Q: The target is a thioredoxin domain-containing protein from Rhizopus.

Its sequence is: MGRLYFEIMGVLDNDQLQRFVKDERKLALYFTAPGCGLSAAIRSTIYRLSQEYKDIHFLEVDIEYFSDVLDEYGVRTTPTVVFFQDGERLNAIVGPNPYRIYAENIDTIFI

The starting minibinder is: MTVEEVVDRIIKIAKKYGAENVDELKQKMINAIEDAFKKGASEKDIARVIDDMLFIFNEGIKDFDDAVNFGRESEKVQKEFFASQ

Folding the sequences together gives this model.
């Protein structure tokens, strides 16, 4: 019963994050904040998704370490997952949701 | 609120919402939080250590609505802890 970690990059600066958005073919940004209890409910779901959708890069973004997250990515609350393809924002899922909601979205939005 | 008290309260909430085998993690969690304080970690970094604890307990909660309620109630306890520091 050990700790389960995402294979998610550590803290990034805004320039690094923008490069990931621009360069990654399929990207999911998982926006969190320290002490957001609802993020715990979705973190295991995001980890499971990353294991099943290996062609999508999942990055955890801690909004406390990034300036302008609200204006840059349109994220108003945590948790929020925003999906990108080849630099283009596709959509977002706001709030905690069960696995199926994210999986159906992924199956629909990516080409 | 002490580190032991916040860990005990979070474990109690985890059990309320169906997490199993969480008592075995109590001392590990206390040690991780206390170690972060000893290293001079910021309040945000200590909150991240607690978030990792919540993630581990959440893995043991099968019902999604229960996992959400665990998160919601644990957040209130975490806020109380930091207000007391």
């Amino acid at each position: 019963m050990g700790r389960l970690y995402f294979e998610i990059m550590g803290v990034l600066d805004n320039d690094q994050l923008q490069r990931f958005v621009k360069d990654e073919r399929k990207l999911a940004l998982y926006f969190t904040a320290p002490g957001c209890g609802l993020s715990a409910a979705i973190r295991s779901t995001i980890y499971r998704l990353s294991q099943e959708y290996k062609d999508i890069h999942f990055l955890e973004v801690d909004i406390e370490y990034f300036s302008d997250v609200l204006d840059e990515y349109g994220v108003r609350t945590t948790p929020t997952v925003v999906f990108f393809q080849d630099g283009e924002r596709l959509n977002a899922i706001v709030g905690p949701n069960p696995y199926r909601i994210y999986a159906e979205n992924i199956d629909t939005i990516f080409i | 609120m002490t580190v032991e008290e916040v860990v005990d309260r979070i474990i109690k909430i985890a059990k309320k919402y169906g997490a199993e085998n969480v008592d075995e993690l109590k001392q590990k969690m206390i040690n991780a939080i206390e170690d972060a304080f000893k290293k001079g970690a910021s309040e945000k970094d200590i909150a991240r250590v607690i978030d990792d604890m919540l993630f581990i307990f959440n893995e043991g909660i099968k019902d999604f609505d229960d996992a959400v309620n665990f998160g919601r109630e644990s957040e209130k306890v975490q806020k109380e802890f930091f207000a007391s520091q």

A: Every structure and outcome here is a model's prediction, not a laboratory measurement.

Q: What does p.Glu75Gln/p.Gln78Thr do to the binder?

A: Computed binding goes down sharply. In the starting design, Glu75 on helix 4 hydrogen-bonds to the backbone of target Gly37, while Gln78 only grazes target Gly35. The variant cannot be placed reliably. Neutral glutamine may be a weaker partner for that backbone, but the two swaps are not separated. The starting design remains the parent.

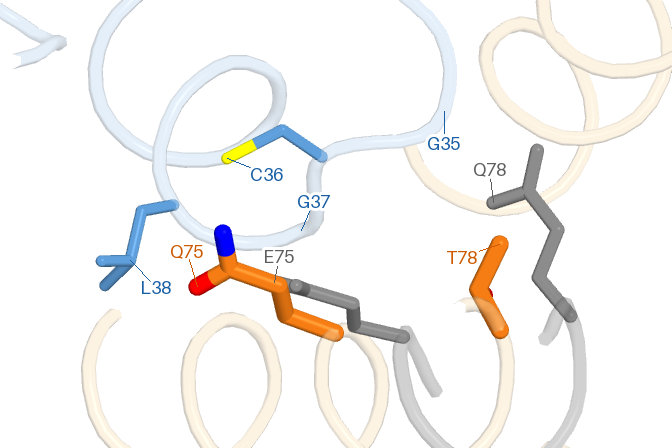
The p.Glu75Gln/p.Gln78Thr swaps near target Gly35 to Leu38, with old side chains gray, new ones orange and target residues blue. Only one of the repeated predictions is pictured each time, with dashes for its possible hydrogen bonds; only those that persist from model to model count as bonds in the text.

Q: What about p.Ala67Val, also on helix 4?

A: It is computed to be favorable. Alanine hardly reaches target Ala41, whereas valine packs against it, probably filling a small gap with its extra methyl groups. Binder Asp51 and Glu75 gain packing on target Ala40 and Cys36, respectively, though binder Phe55 loses target Leu4. This variant becomes the parent.

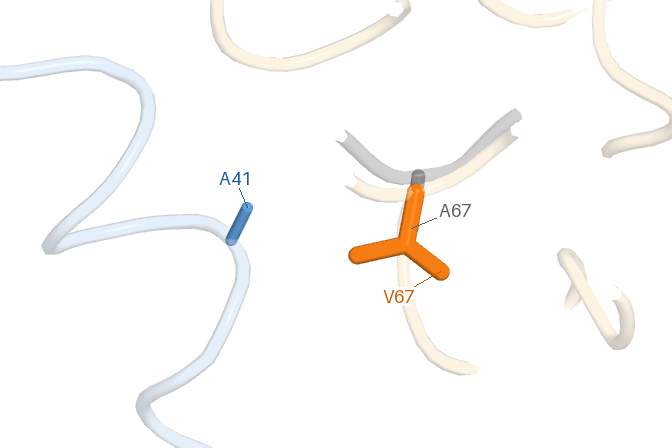
The p.Ala67Val swap beside target Ala41.

Q: And p.Met53Phe, on helix 3?

A: Computed binding holds about level. Neither methionine nor phenylalanine makes lasting contact with the target, so the ring has no evident surface to work on. The parent is unchanged.

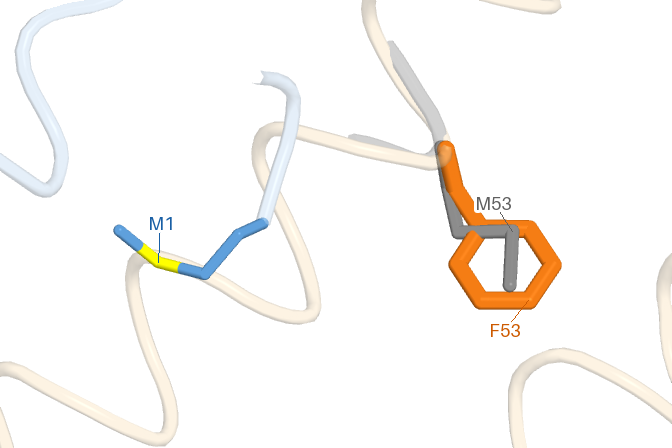
The p.Met53Phe swap, shown with target Met1.

Q: How does p.Lys44Leu fare?

A: The swap is computed to be roughly neutral. Lys44, on helix 3, lies against target Pro34 and Glu64 and forms a salt bridge with the latter. Leucine keeps the packing without the charge, which suggests that the bridge adds little here. Lysine stays.

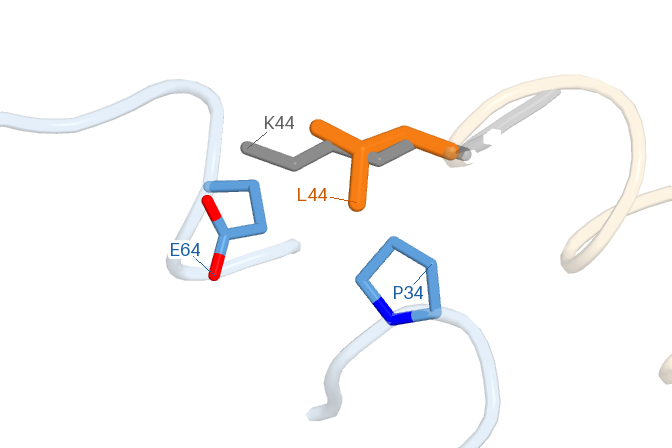
The p.Lys44Leu swap beside target Pro34 and Glu64.

Q: One helical turn along, what does p.Arg48Gln do?

A: Computed binding goes down. Binder Arg48 packs on target Pro34 and Tyr65, hydrogen-bonds to that tyrosine and forms a salt bridge with target Asp62. Glutamine merely brushes target Pro34 and Arg43, and binder Asp51 loses its packing on target Ala40. The site seems to need arginine's reach and charged tip, and the parent keeps it.

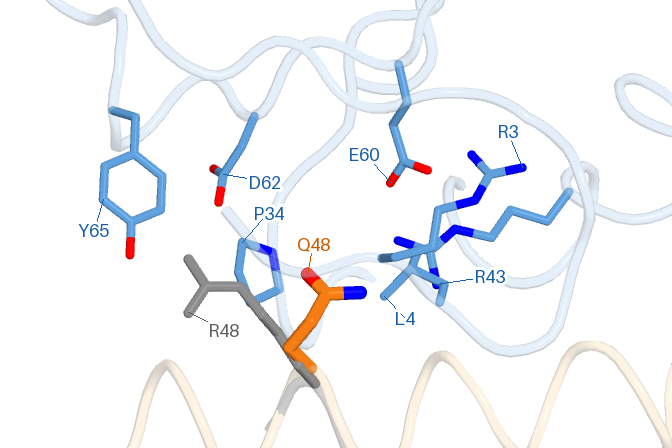
The p.Arg48Gln swap, with target residues including Pro34, Arg43, Asp62 and Tyr65.

Q: What happens with p.Phe55Ile?

A: It is computed to be unfavorable. The helix 3 phenylalanine rests on target Arg43 and Ser44, while isoleucine contacts Ala40 and Arg43 instead. Target Arg43 switches its salt bridge from binder Asp52 to Asp51, and binder Arg48 and Asp51 lose some packing. A broad, flat ring probably covers this target helix better than a short, branched chain. Phe55 stays.

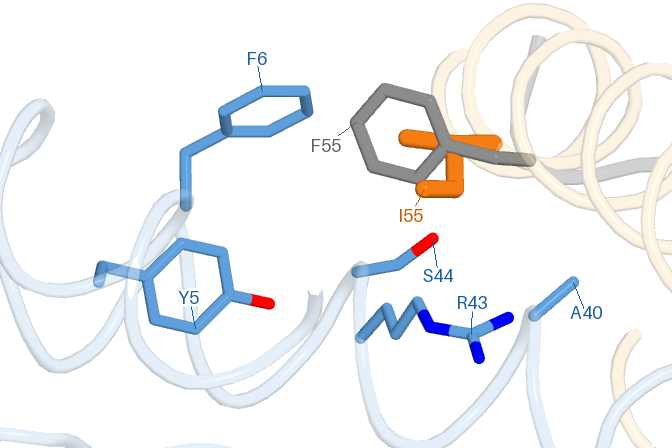
The p.Phe55Ile swap, with target residues including Ala40, Arg43 and Ser44.

Q: How about lengthening an acid with p.Asp52Glu?

A: Computed binding barely moves. Both acids form a salt bridge from helix 3 to target Arg43. The longer glutamate also packs on target Arg3, to no clear benefit, so the swap is not kept.

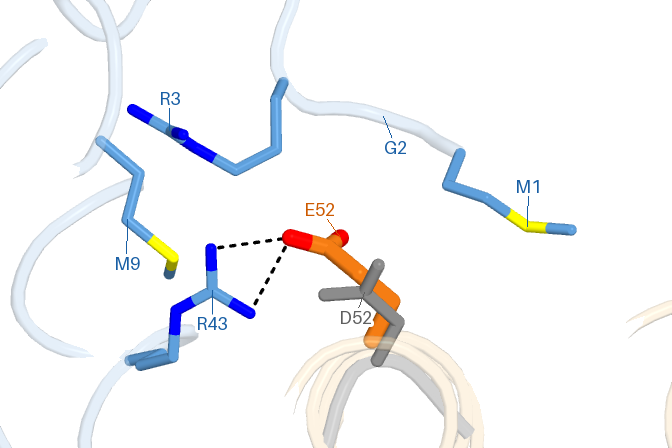
The p.Asp52Glu swap, with target residues including Arg3 and Arg43.

Q: What comes of p.Ile13Ala/p.Asp52Ile?

A: Computed binding goes up. Binder position 13, on helix 1, has no regular target contact either way. Ile52 gives up the salt bridge to target Arg43 and only skims target Met1, while binder Asp51 loses its packing on target Ala40. These contacts do not explain the gain, and neither swap can be credited alone. Both enter the parent.

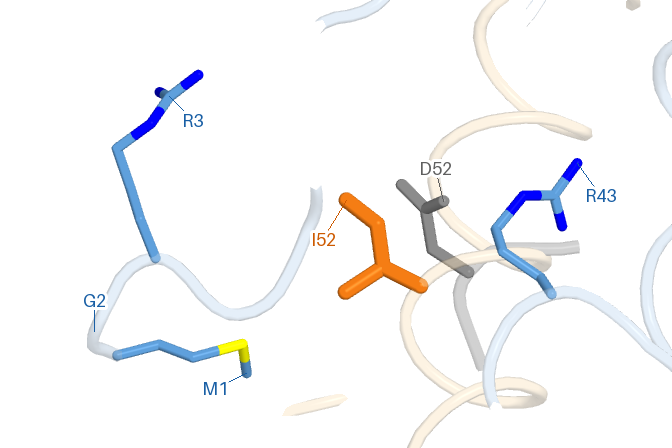
The p.Asp52Ile swap near target Met1, Gly2, Arg3 and Arg43.

Q: What is the result of p.Glu59Gln/p.Phe64Ile/p.Glu75Ala?

A: The combination is computed to be strongly unfavorable, leaving no dependable binding pose. In the parent, Glu59 lightly touches target Ser44 and Tyr47, Phe64 packs on target Ile42, Pro96, Asn97 and Pro98, and Glu75 bonds to the target's Gly37 backbone. Losing the ring or that hydrogen bond could be costly, but the effects cannot be untangled. None is kept.

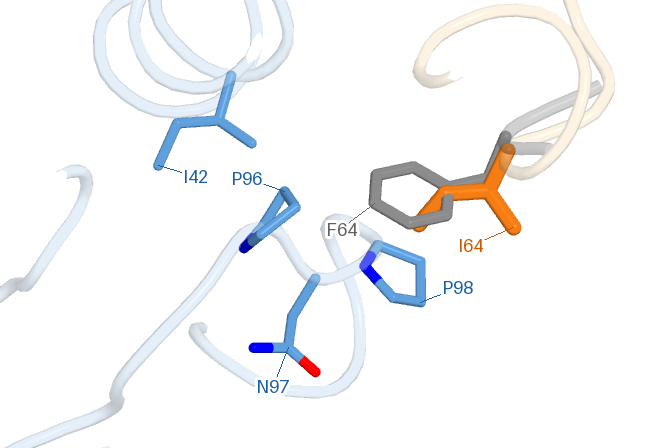
The p.Phe64Ile swap, with the variant laid onto the parent's pose, near target Ile42, Pro96, Asn97 and Pro98.

Q: And p.Phe64Tyr by itself?

A: Computed binding is about the same. From helix 4, tyrosine still packs on target Pro96, Asn97 and Pro98, trading the target Ile42 contact for hydrogen bonds to the backbone of Pro96 and Asn97. Binder Asp51 also gains a salt bridge to target Arg43. Aromatic rings often sit well on prolines, and either seems to serve. Phenylalanine remains.

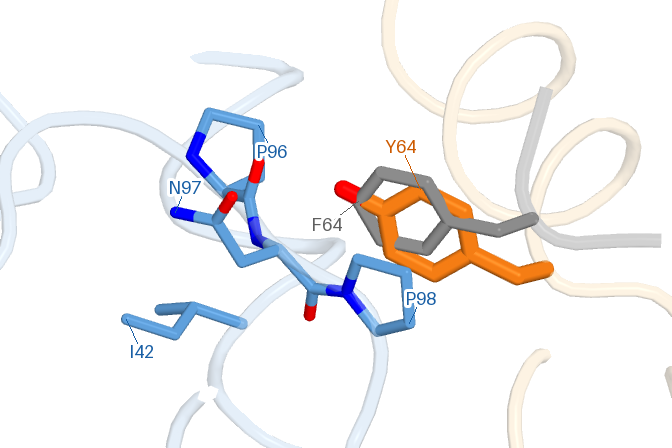
The p.Phe64Tyr swap beside target Ile42, Pro96, Asn97 and Pro98.

Q: What does p.Glu59Met do on helix 3?

A: This swap is computed to be favorable. Where glutamate only grazes target Ser44 and Tyr47, methionine packs on both, and its backbone hydrogen-bonds to target Arg48. A flexible, nonpolar chain likely settles against the tyrosine ring more readily than a charge that prefers water. Met59 joins the parent.

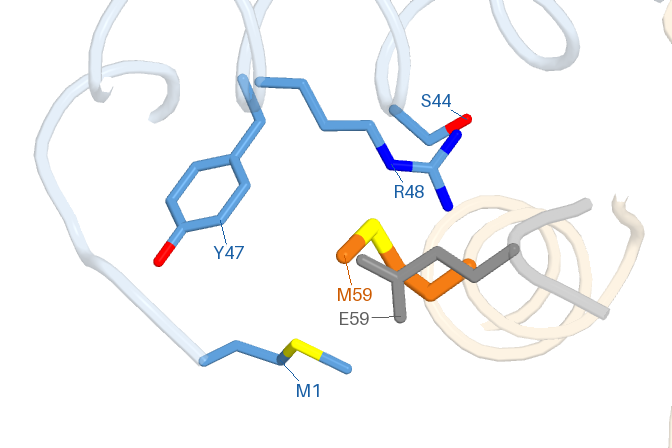
The p.Glu59Met swap near target Met1, Ser44, Tyr47 and Arg48.

Q: Next door, what about p.Asn58Glu?

A: Computed binding goes down steeply. Binder Asn58 hydrogen-bonds to the backbone of target Ala40, and with glutamate no convincing complex emerges. Asparagine can donate a hydrogen bond to a backbone carbonyl, whereas glutamate is longer and ordinarily cannot, which may account for the loss. Asn58 stays.

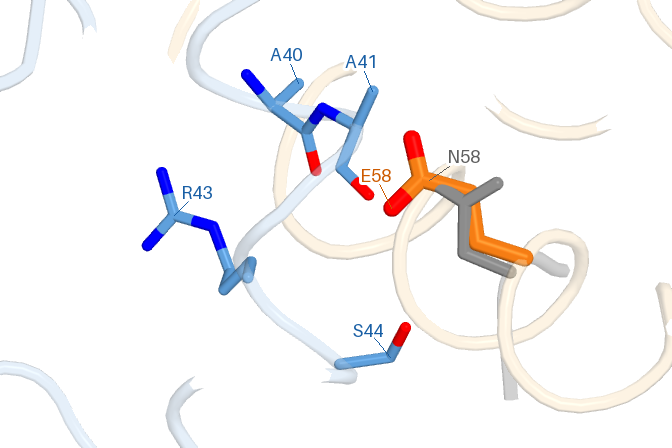
The p.Asn58Glu swap near target Ala40, Ala41, Arg43 and Ser44.

Q: How does p.Met53Phe/p.Asn69Lys/p.Arg72Leu turn out?

A: Computed binding goes up. On helix 4, Leu72 packs on target Leu38, which arginine scarcely reached. Binder positions 53 and 69 have no persistent target contact before or after. Binder Arg48 loses its hydrogen bond to target Tyr65, and binder Leu54 its packing on target Ala40. The nonpolar leucine pairing is a plausible cause, especially as p.Met53Phe was neutral earlier, but it is not isolated. All three are carried forward.

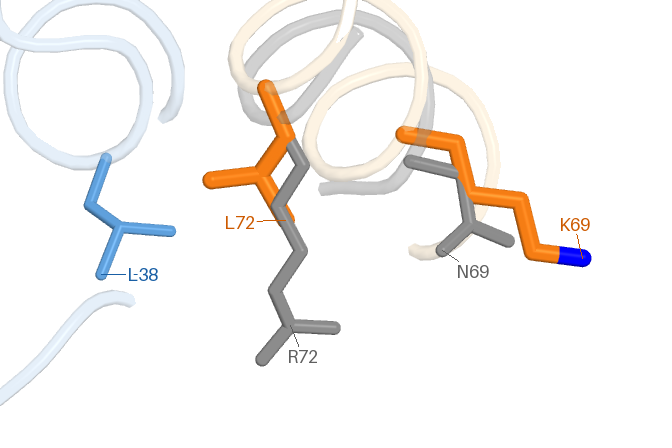
The p.Arg72Leu and p.Asn69Lys swaps, shown with target Leu38.

Q: What about p.Phe55Lys?

A: It is computed to be highly unfavorable. In this parent, Phe55 packs on target Tyr5, Arg43, Ser44 and Tyr47, and the lysine variant has no trustworthy placement. Like isoleucine, lysine lacks the broad ring, and its positive charge may also be repelled by target Arg43. The parent stands.

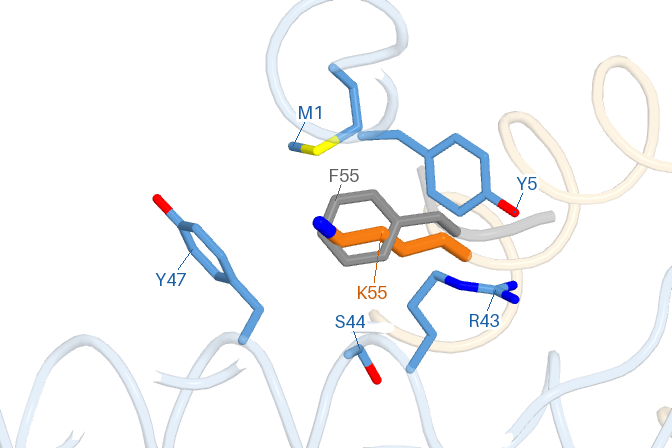
The p.Phe55Lys swap, with target residues including Tyr5, Arg43, Ser44 and Tyr47.

Q: What follows from p.Lys44Asn/p.Arg48Lys?

A: Computed binding goes down by a wide margin, and the pose becomes uncertain. The parent's Lys44 and Arg48 flank target Pro34 and pair with target Glu64 and Asp62, respectively. Asparagine may be too short to pack as lysine or leucine does, and lysine lacks arginine's flat, forked tip. Either could be responsible, and both are dropped.

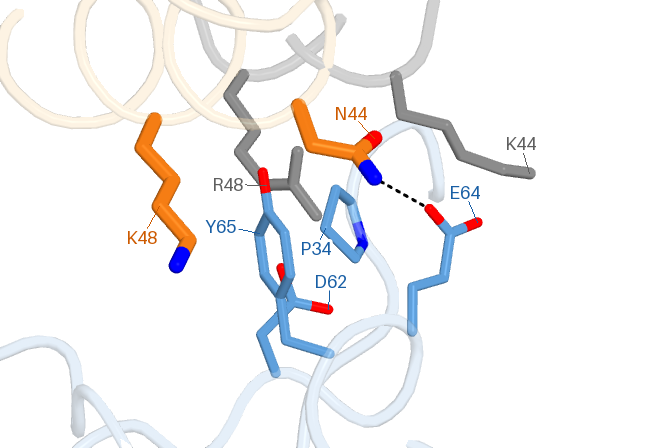
The p.Lys44Asn/p.Arg48Lys swaps near target Pro34, Asp62, Glu64 and Tyr65.

Q: And p.Ile56Leu, on helix 3?

A: Here the swap is computed to be very unfavorable, with no reliable pose. Binder Ile56 has no consistent target contact, so the interface does not explain this. The different branching might disturb the binder's own packing. Isoleucine is retained.

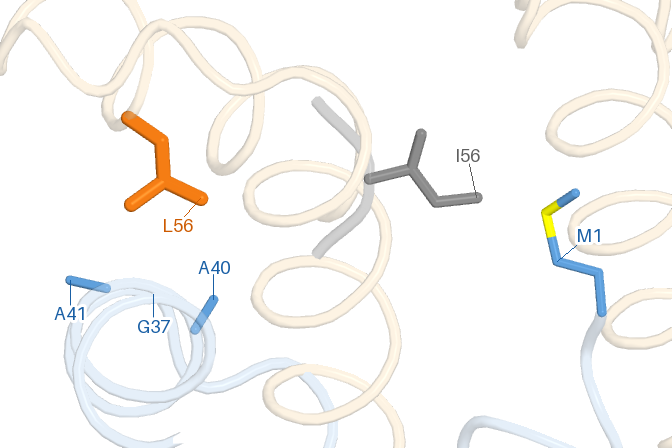
The p.Ile56Leu swap, with the variant laid onto the parent's pose, shown with target Met1, Gly37, Ala40 and Ala41.

Q: What does p.Glu75Met do?

A: Computed binding goes down markedly. Methionine packs on target Cys36 and Gly37 but loses glutamate's hydrogen bond to the Gly37 backbone. Binder Leu54 regains target Ala40, while binder Asp51 loses its salt bridge to target Arg43 and binder Met59 leaves target Tyr47. This single swap suggests that nonpolar packing cannot replace the carboxylate, which stays.

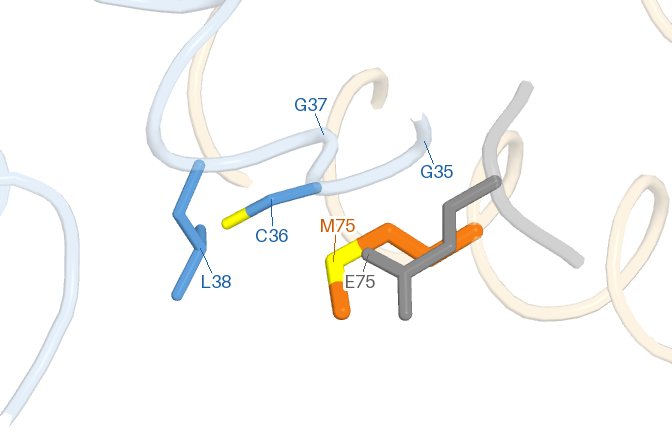
The p.Glu75Met swap beside target Gly35 to Leu38.

Q: How does p.Lys44Leu/p.Met59Glu compare with the parent?

A: The pair is computed to be strongly unfavorable. Leu44 keeps its packing on target Pro34 and Glu64 without the salt bridge, and Glu59 touches target Ser44 but loses Tyr47. The pose shifts, and binder Asp51 loses its hydrogen bond to the target's Gly35 backbone. Earlier single swaps point toward losing Met59 as the main cost, though they involved different parents. Neither swap is adopted.

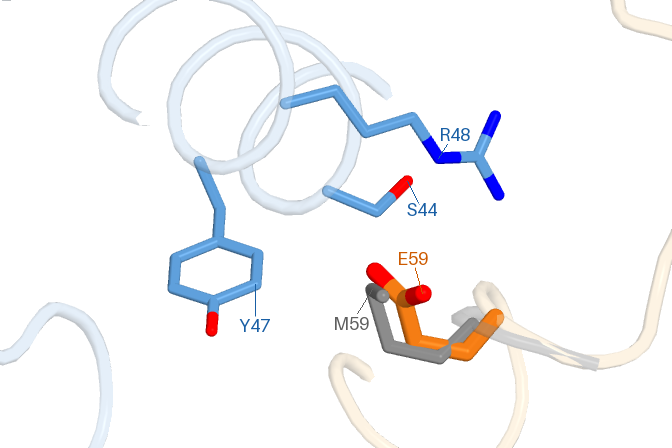
The p.Met59Glu swap near target Ser44, Tyr47 and Arg48.

Q: What about p.Ile52Val/p.Glu75Trp?

A: Computed binding goes down heavily, and no credible pose is found. In this parent, Ile52 packs on target Tyr5, which valine may be too short to match. Tryptophan replaces the carboxylate at the target's Gly37 backbone with a bulky ring. That fits the other losses at binder position 75, although valine could contribute. The parent is kept.

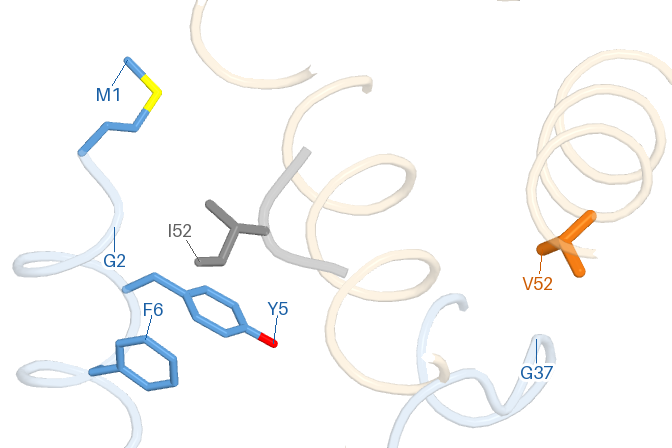
The p.Ile52Val swap, with the variant laid onto the parent's pose, shown with target residues including Met1, Tyr5 and Phe6.

Q: Which design is best overall?

A: The one carrying p.Ile13Ala/p.Asp52Ile/p.Met53Phe/p.Glu59Met/p.Ala67Val/p.Asn69Lys/p.Arg72Leu. Its computed binding is far above the starting design's, and its interface is predicted with confidence.

Its sequence is: MTVEEVVDRIIKAAKKYGAENVDELKQKMINAIEDAFKKGASEKDIARVIDIFLFIFNMGIKDFDDVVKFGLESEKVQKEFFASQ

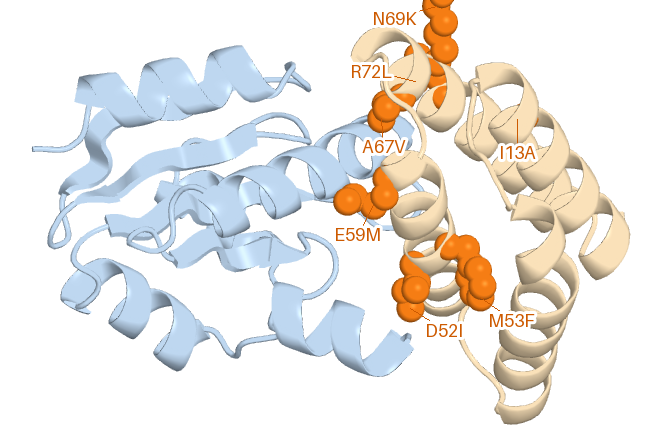
The final complex, with the target pale blue, the binder pale orange and side chains that differ from the start as orange spheres.

Q: What does this target want from a binder?

A: The predictions favor nonpolar packing from helices 3 and 4, held by well-placed polar groups. Binder Phe55 supplies a ring over target Tyr5, Arg43, Ser44 and Tyr47, and phenylalanine or tyrosine at binder position 64 covers target Pro96 to Pro98. Binder Val67 on target Ala41 and binder Met59 on target Tyr47 each raise computed binding alone. Binder Leu72 on target Leu38 and binder Ile52 on target Tyr5 are supported only in combinations.

The favored polar residues are binder Arg48 for target Asp62, and binder Asn58 and Glu75 for the target backbone at Ala40 and Gly37. Binder Asp51 bonds to target Gly35 and Arg43 but is never varied.

On the binder, the salt bridges from positions 44 and 52 appear dispensable in the parents where they are removed by leucine and isoleucine. The predictions argue against losing the ring at 55, shortening Arg48, putting an acid at 58 or 59, replacing Glu75, or assuming that a residue without target contacts, such as Ile56, is free to change.